The target is an acyl carrier protein from Bacteroidota, or possibly one domain of it.

Target sequence: MEIKEFIEKFAEIFDETDASTLTPETKFREIDEWSSISALGVIALADEEFDVELSGSELRQVNTIQELYNLISSK

Starting nanobody, numbered sequentially along the chain: QVQLQESGGGLVQAGGSLTLSCAVSGLTSNIHLDGWFRQAPGKEREFVAAILKRGGNQYYTDSVKGRFTISRDNAKNTVFLQMNSLKPEDTAVYYCAALVRSRYLTNYGKRSGIYWGQGTQVTVSS

Backbone model:
């Protein structure tokens, strides 16, 4: 999966935040809609789309969408 | 669609225990994870615990680690939250939640796949 497609799927976690507002450099916790629901959405995305178990501690180690993509893709 | 119904709430003294149950029905094969959230009066709904459908990995907020345990009975499509060593700060309405695969929902204008129960009150007295 390429970064552009990853950003599209990442944006699906949110109700009001469009993929068009996001870049690889976006700090995802600074998205206005970011919440604990969003964090669970990321964990579910990793599981379903990448067959990867993403821990809460691993998620805390990354800040940008690019870093998140790289972490999930490396596992 | 997914339907969720909580039970097991009530009044309990500090240090006590309660078990919450969440009966899940409908299109349960689409569920990624099940979870519990809580909302105290005047506060926003906050995450408590979640369990992945695949593999059963469990996630907890820091304030409940070691005291609360989430589990699932797959045969009954029921999610449990065992709450031990309860504190007055745990007083809230507890909501069961299910996160489903959001892409299927677009025909009705909604991408997000979180479904909520009606809530069950937990009150911890000192």

Nothing here was measured in a lab: every structure was predicted, and every outcome was judged by computation.

## Variant 1: R111I and S112K

Swapping two CDR3 neighbours, R111I and S112K, left predicted binding about the same. Position 111 lost its hydrogen bond to the backbone of target F14, and K112 rested against target D15 where serine had hydrogen-bonded. New contacts elsewhere, including one from binder L52 to target A44, may have compensated. The starting design remained the running best.

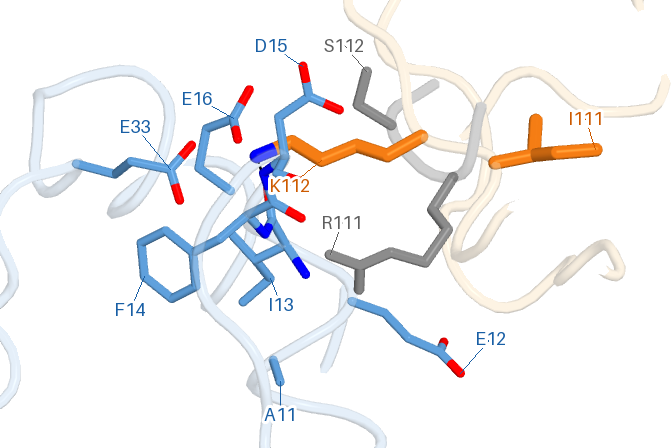
R111I and S112K near target F14 and D15, with old side chains in gray, new ones in orange and target residues in blue. Here and below, any dashes link polar atoms that lie close in one sampled model; only those that persist from model to model count as bonds in the text.

## Variant 2: A50K

With A50K in CDR2, the nanobody was predicted to bind more weakly, and the swap was dropped. The alanine had only grazed target L40. The variant could not be placed reliably, but a long, charged lysine is plausibly a poor fit beside that hydrophobic side chain.

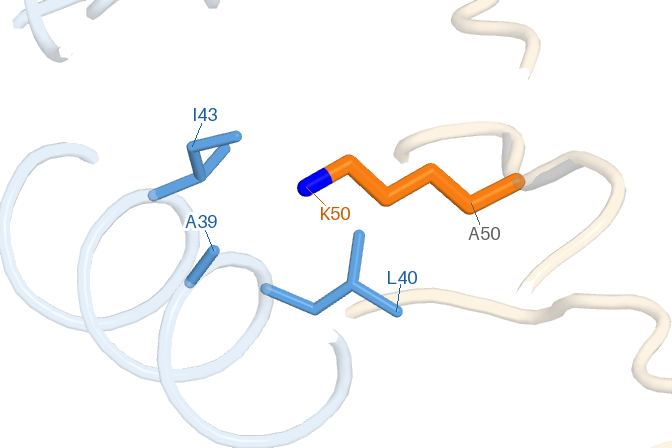
A50K laid onto the earlier design's pose, beside target A39, L40 and I43.

## Variant 3: S112R

The CDR3 swap S112R made little difference to predicted binding. Serine had hydrogen-bonded to target D15, whereas arginine lay against it, formed a salt bridge and added a hydrogen bond through its own backbone. The charges matched, yet the richer contact brought no clear gain, and the swap was not kept.

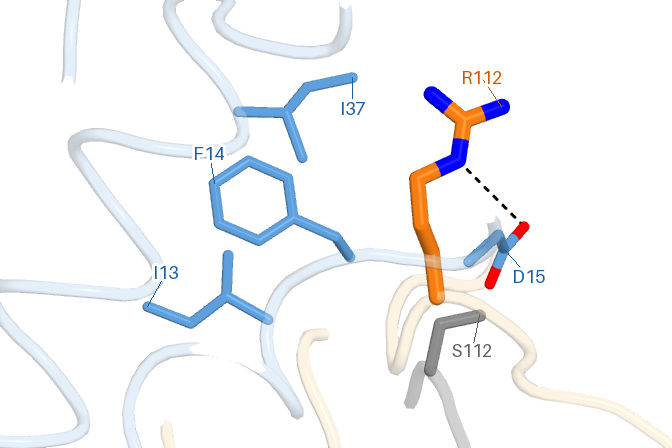
S112R with target I13, F14, D15 and I37.

## Variant 4: R54Q, Y59G and L99F

Combining R54Q and Y59G in CDR2 with L99F in CDR3 weakened the modelled interaction. Binder R54 had formed salt bridges with target D47 and D51, and binder Y59 had lain against target I43 and S55 while hydrogen-bonding to the L54 backbone. Binder L99 had only brushed the target. Losing the charge or the ring could explain the decline, but the pose was uncertain and no swap can be singled out. All were discarded.

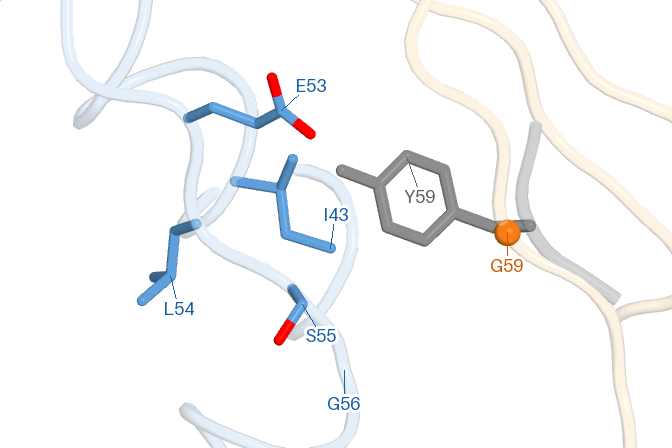
Y59G near target I43, E53, L54 and S55.

## Variant 5: L52F, R101H and S102R

Predicted binding held steady with L52F in CDR2 plus R101H and S102R in CDR3. F52 kept leucine's contact with target I43 and also reached D47. H101 gave up a salt bridge to target E48, while R102 gained bridges to E12 and E49, and binder R103 picked up E48. Positive charge seems to have been redistributed over the same acidic area, and the running best stayed put.

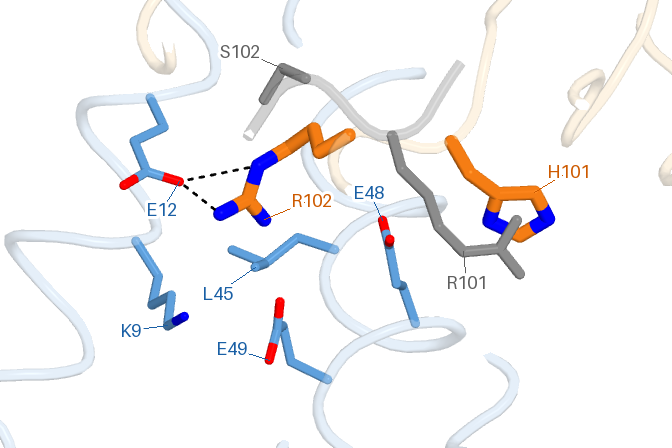
S102R and R101H near target E12, E48 and E49.

## Variant 6: K110H

K110H, in CDR3, left the modelled interface essentially as good as before. The lysine's salt bridge to target D15 disappeared, and histidine found no lasting partner. That bridge was apparently dispensable, but the swap offered no advantage and was set aside.

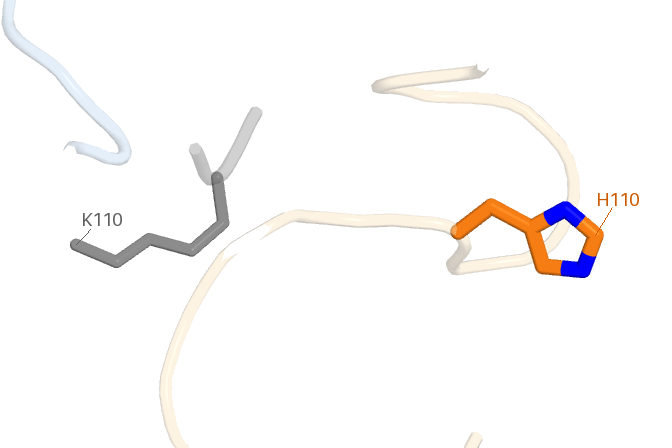
K110H, with the old binder laid onto the new pose and no target residue close enough to draw.

## Variant 7: H32Y

The CDR1 swap H32Y neither boosted nor diminished predicted binding appreciably. Histidine had touched target A44 and E48 and hydrogen-bonded to the latter, while tyrosine kept only A44. Binder R54 moved against E48, perhaps offsetting the loss, although binder Y59 let go of target L54 and S55. Histidine stayed in the running best.

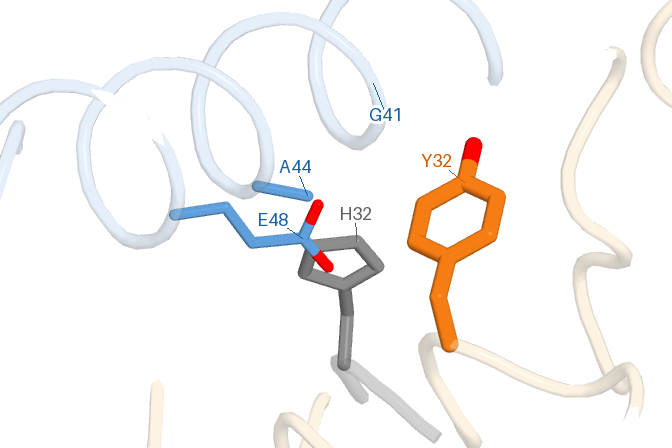
H32Y beside target G41, A44 and E48.

## Variant 8: L52K, R103K and I114T

The modelled interface deteriorated with L52K in CDR2 and R103K and I114T in CDR3, so none was retained. Binder L52 and I114 had covered target I43 and I37 respectively, and binder R103 had paired with target E49. No dependable pose emerged. Making hydrophobic contacts more polar is a likely cost, though the swaps cannot be separated.

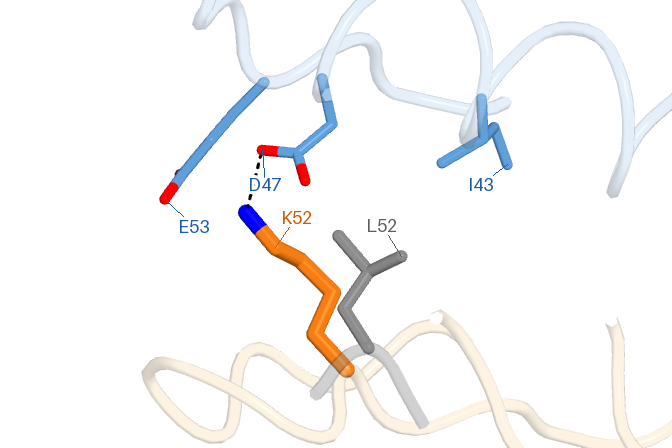
L52K near target I43, D47 and E53.

## Variant 9: S102V

Predicted binding was much the same after S102V in CDR3. Serine and valine alike barely reached target E12, so this position had little contact to gain or lose from the exchange. Binder N57 stopped resting against target E53, and the swap was not carried forward.

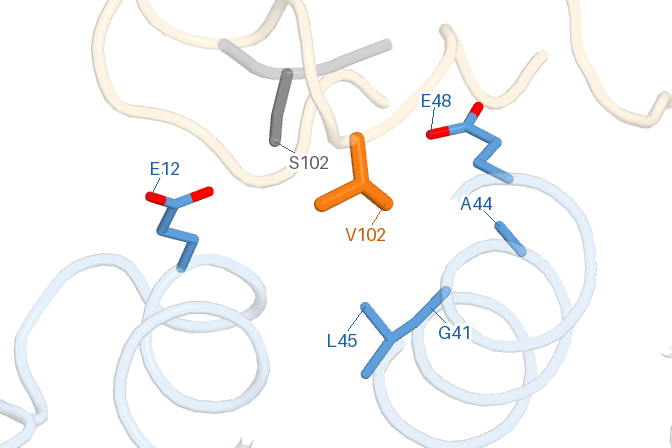
S102V, with the old binder laid onto the new pose, near target E12, L45 and E48.

## Variant 10: H32R

With H32R in CDR1, the nanobody was predicted to bind far more tightly. Arginine kept histidine's contacts with target A44 and E48 but turned the hydrogen bond to E48 into a salt bridge. Its full positive charge probably suits this acidic helix better than a mostly neutral histidine or tyrosine. Despite binder N57 losing its hydrogen bond to target E53, this became the running best.

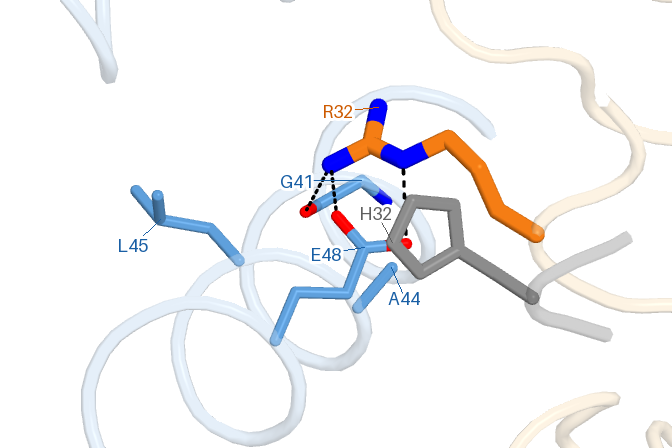
H32R with target G41, A44, L45 and E48.

## Variant 11: L52I, R103Y and R111P

Predicted binding was much weaker with L52I in CDR2 and R103Y and R111P in CDR3. Binder L52 had been sitting against target I43 and D47, while the arginines only skimmed target E12 and D15. The new pose was unreliable. Lost positive charge, altered branching at 52 or a loop constrained by proline could each have contributed, and the set was rejected.

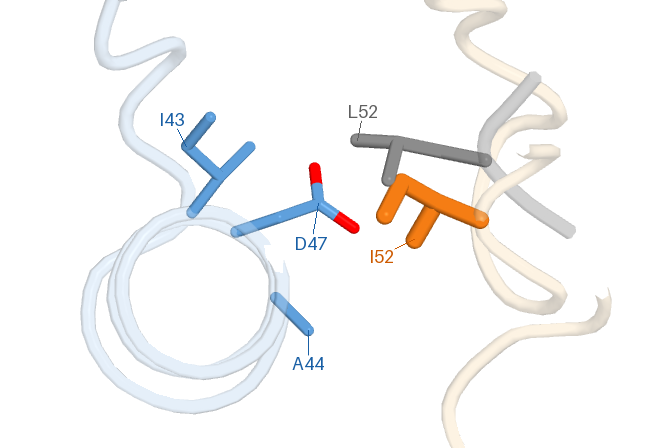
L52I beside target I43, A44 and D47.

## Variant 12: R111S and S112T

Together, R111S and S112T in CDR3 were predicted to diminish binding and were not kept. Position 111 still just touched target D15, and the backbone at 112 still hydrogen-bonded to it. These unchanged contacts do not explain the result.

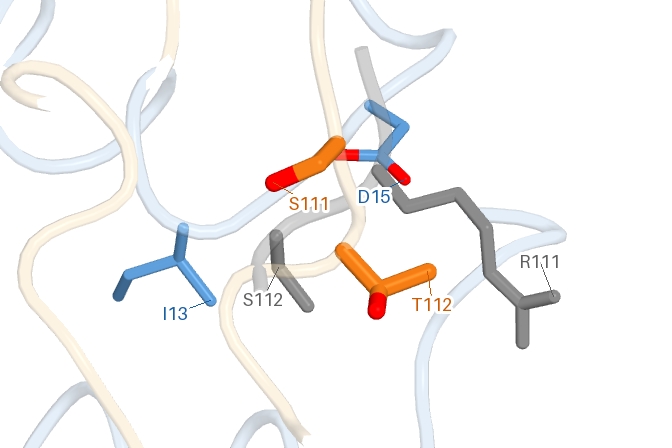
S112T and R111S near target I13 and D15.

## Variant 13: G55S and I114V

The modelled interaction got stronger with G55S in CDR2 and I114V in CDR3. Glycine had made no steady contact, but the binder's new serine hydrogen-bonded to target D47, and neighbouring R54 settled against that aspartate too. V114 preserved the hydrophobic contact with target I37. The added hydrogen bond is an attractive explanation, though the swaps were only tested together. Both entered the running best.

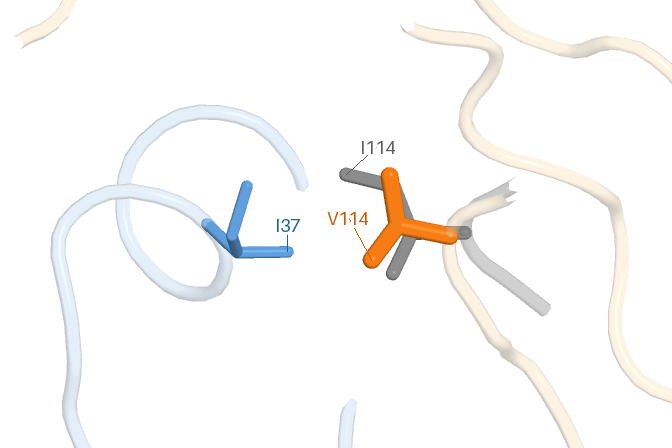
I114V beside target I37.

## Variant 14: L33V, N107G and S112I

L33V in CDR1, with N107G and S112I in CDR3, was predicted to boost binding, and all were carried forward. V33 touched target L40 more lightly than leucine had, and position 107 remained out of contact. I112 merely grazed target D15, giving up serine's hydrogen bonds to E12, I13 and D15. Meanwhile, binder A50 closed on target L40, and binder L99 on I37. A snugger hydrophobic fit may have outweighed the losses, but no individual swap can take the credit.

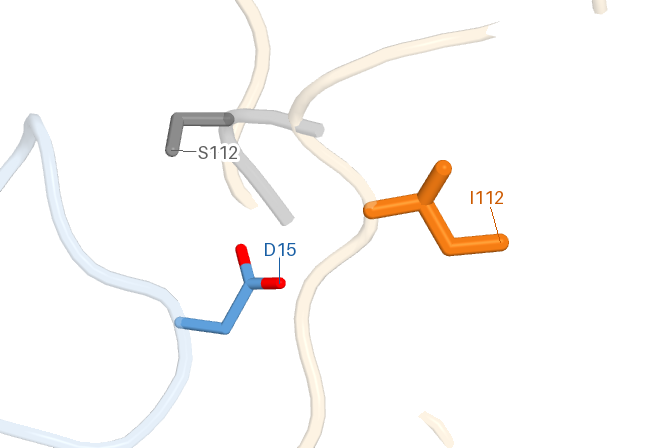
S112I near target D15, with the old binder laid onto the new pose.

## Variant 15: N57D and Y59V

The CDR2 pair N57D and Y59V gave weaker predicted binding. D57 still touched target E53 but brought negative charge close to both it and D47. V59 kept the contact with target I43 while losing tyrosine's hydrogen bond to the L54 backbone. Repulsion, the missing bond or both could be responsible, and neither swap survived.

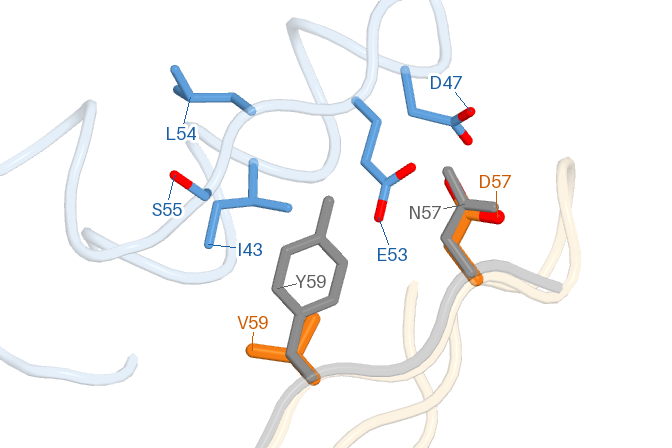
Y59V and N57D near target I43, D47, E53 and L54.

## Variant 16: L99Y

After L99Y in CDR3, the modelled interface deteriorated sharply. Leucine had nestled against target I37 and L40, whereas tyrosine met I37 and G41. Binder A50 also lost target L40, and binder R111 lost its hydrogen bond to the target's F14 backbone. The larger ring probably disturbed a close hydrophobic fit, so leucine stayed.

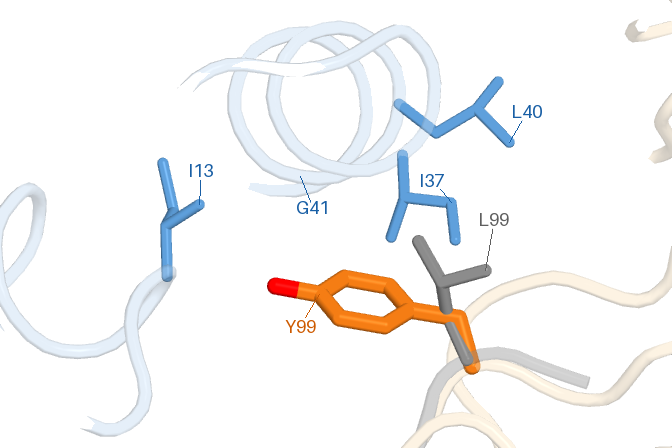
L99Y among target I13, I37, L40 and G41.

## Variant 17: L52E

The nanobody was predicted to bind much more weakly with L52E in CDR2, which was discarded. Leucine had lain against target I43 and D47. The variant had no trustworthy pose, but glutamate would be expected both to cover the isoleucine poorly and to repel the aspartate.

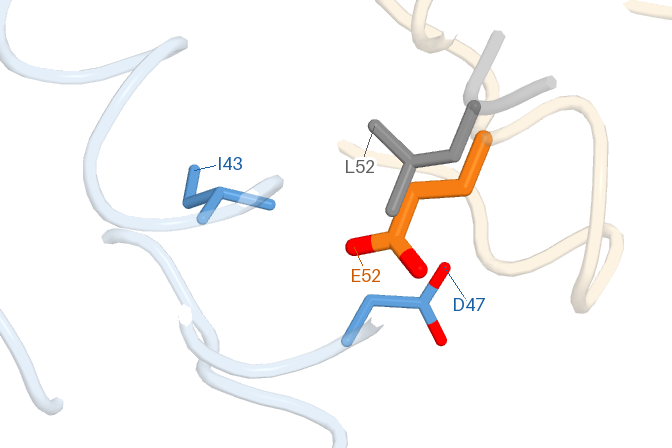
L52E beside target I43 and D47.

## Variant 18: N57I and Y104R

N57I in CDR2 and Y104R in CDR3 left predicted binding roughly unchanged. Isoleucine touched target E53 as asparagine had. R104, replacing a tyrosine with no steady contact, formed a salt bridge with target D18 and a hydrogen bond to the D15 backbone. Extra contacts with this loop again brought no clear benefit, and the running best stood.

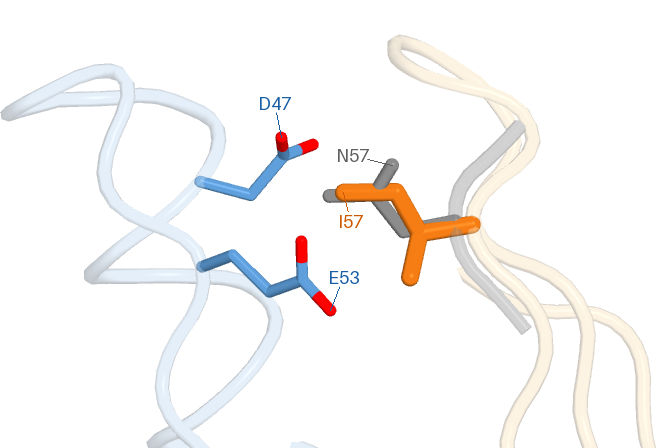
N57I near target D47 and E53.

## Variant 19: R32K and R54D

Pairing R32K in CDR1 with R54D in CDR2 made the modelled interaction far weaker. K32 retained the salt bridge to target E48. D54, however, lost all of arginine's contacts, including the bridges to target D47 and D51, and binder Y59 released the target's L54 backbone. A new bridge from binder D62 to target R60 did not make up the loss. Charge reversal at 54 is the likelier cause, although it was not tested alone, and both swaps were dropped.

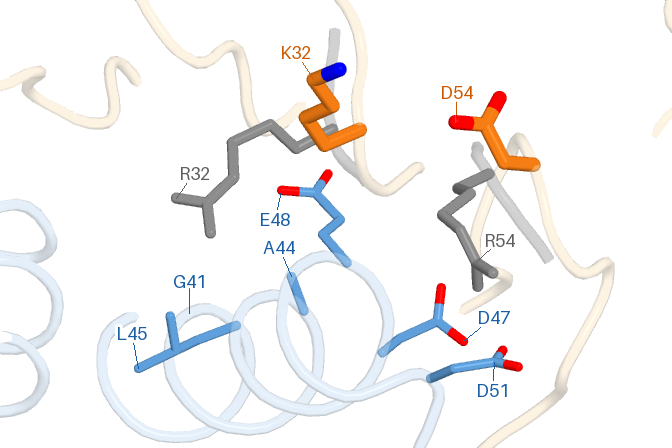
R32K and R54D near target A44, D47, E48 and D51.

## What this target wants

The best design overall was variant 14, carrying H32R, L33V, G55S, N107G, S112I and I114V. It had a confidently modelled interface and was predicted to bind far more tightly than the start.

Its sequence: QVQLQESGGGLVQAGGSLTLSCAVSGLTSNIRVDGWFRQAPGKEREFVAAILKRSGNQYYTDSVKGRFTISRDNAKNTVFLQMNSLKPEDTAVYYCAALVRSRYLTGYGKRIGVYWGQGTQVTVSS

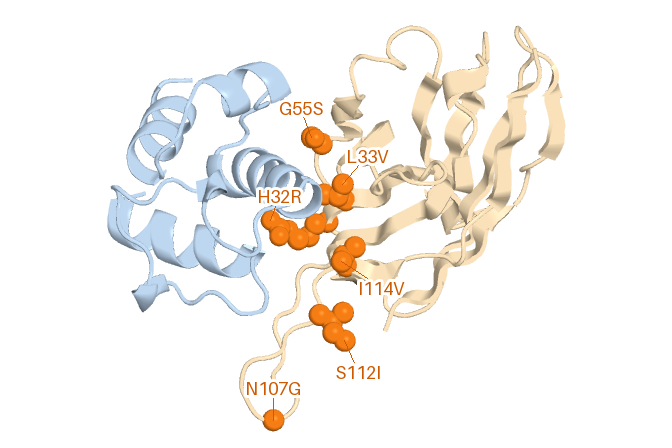
The whole final complex, with the target pale blue, the binder pale orange and side chains that differ from the start as orange spheres.

The predictions favor a binder that covers the target's hydrophobic I37, L40 and I43 and meets the neighbouring acids with positive charge. Binder F37, F47, A50, L99, V114 and W116 supplied the nonpolar surface over I37 and L40, while L52 and Y59 covered I43. Fit appears to matter, with a small residue preferred at 50, leucine over tyrosine at 99, and a hydrophobic side chain at 52.

Among the charged contacts, binder R32 facing target E48 gave the clearest predicted gain. The models also favor keeping R54 opposite target D47 and D51 and, more tentatively, a hydrogen-bonding serine at binder position 55. Binder K110 and R111 reached the target's F14–E16 loop, but adding salt bridges in that region did little.

The predictions argue against lysine at binder position 50, a bulky ring at 99, and acidic side chains at 52, 54 or 57 near target D47. The evidence at 54 and 57 is less direct, because those swaps came with others.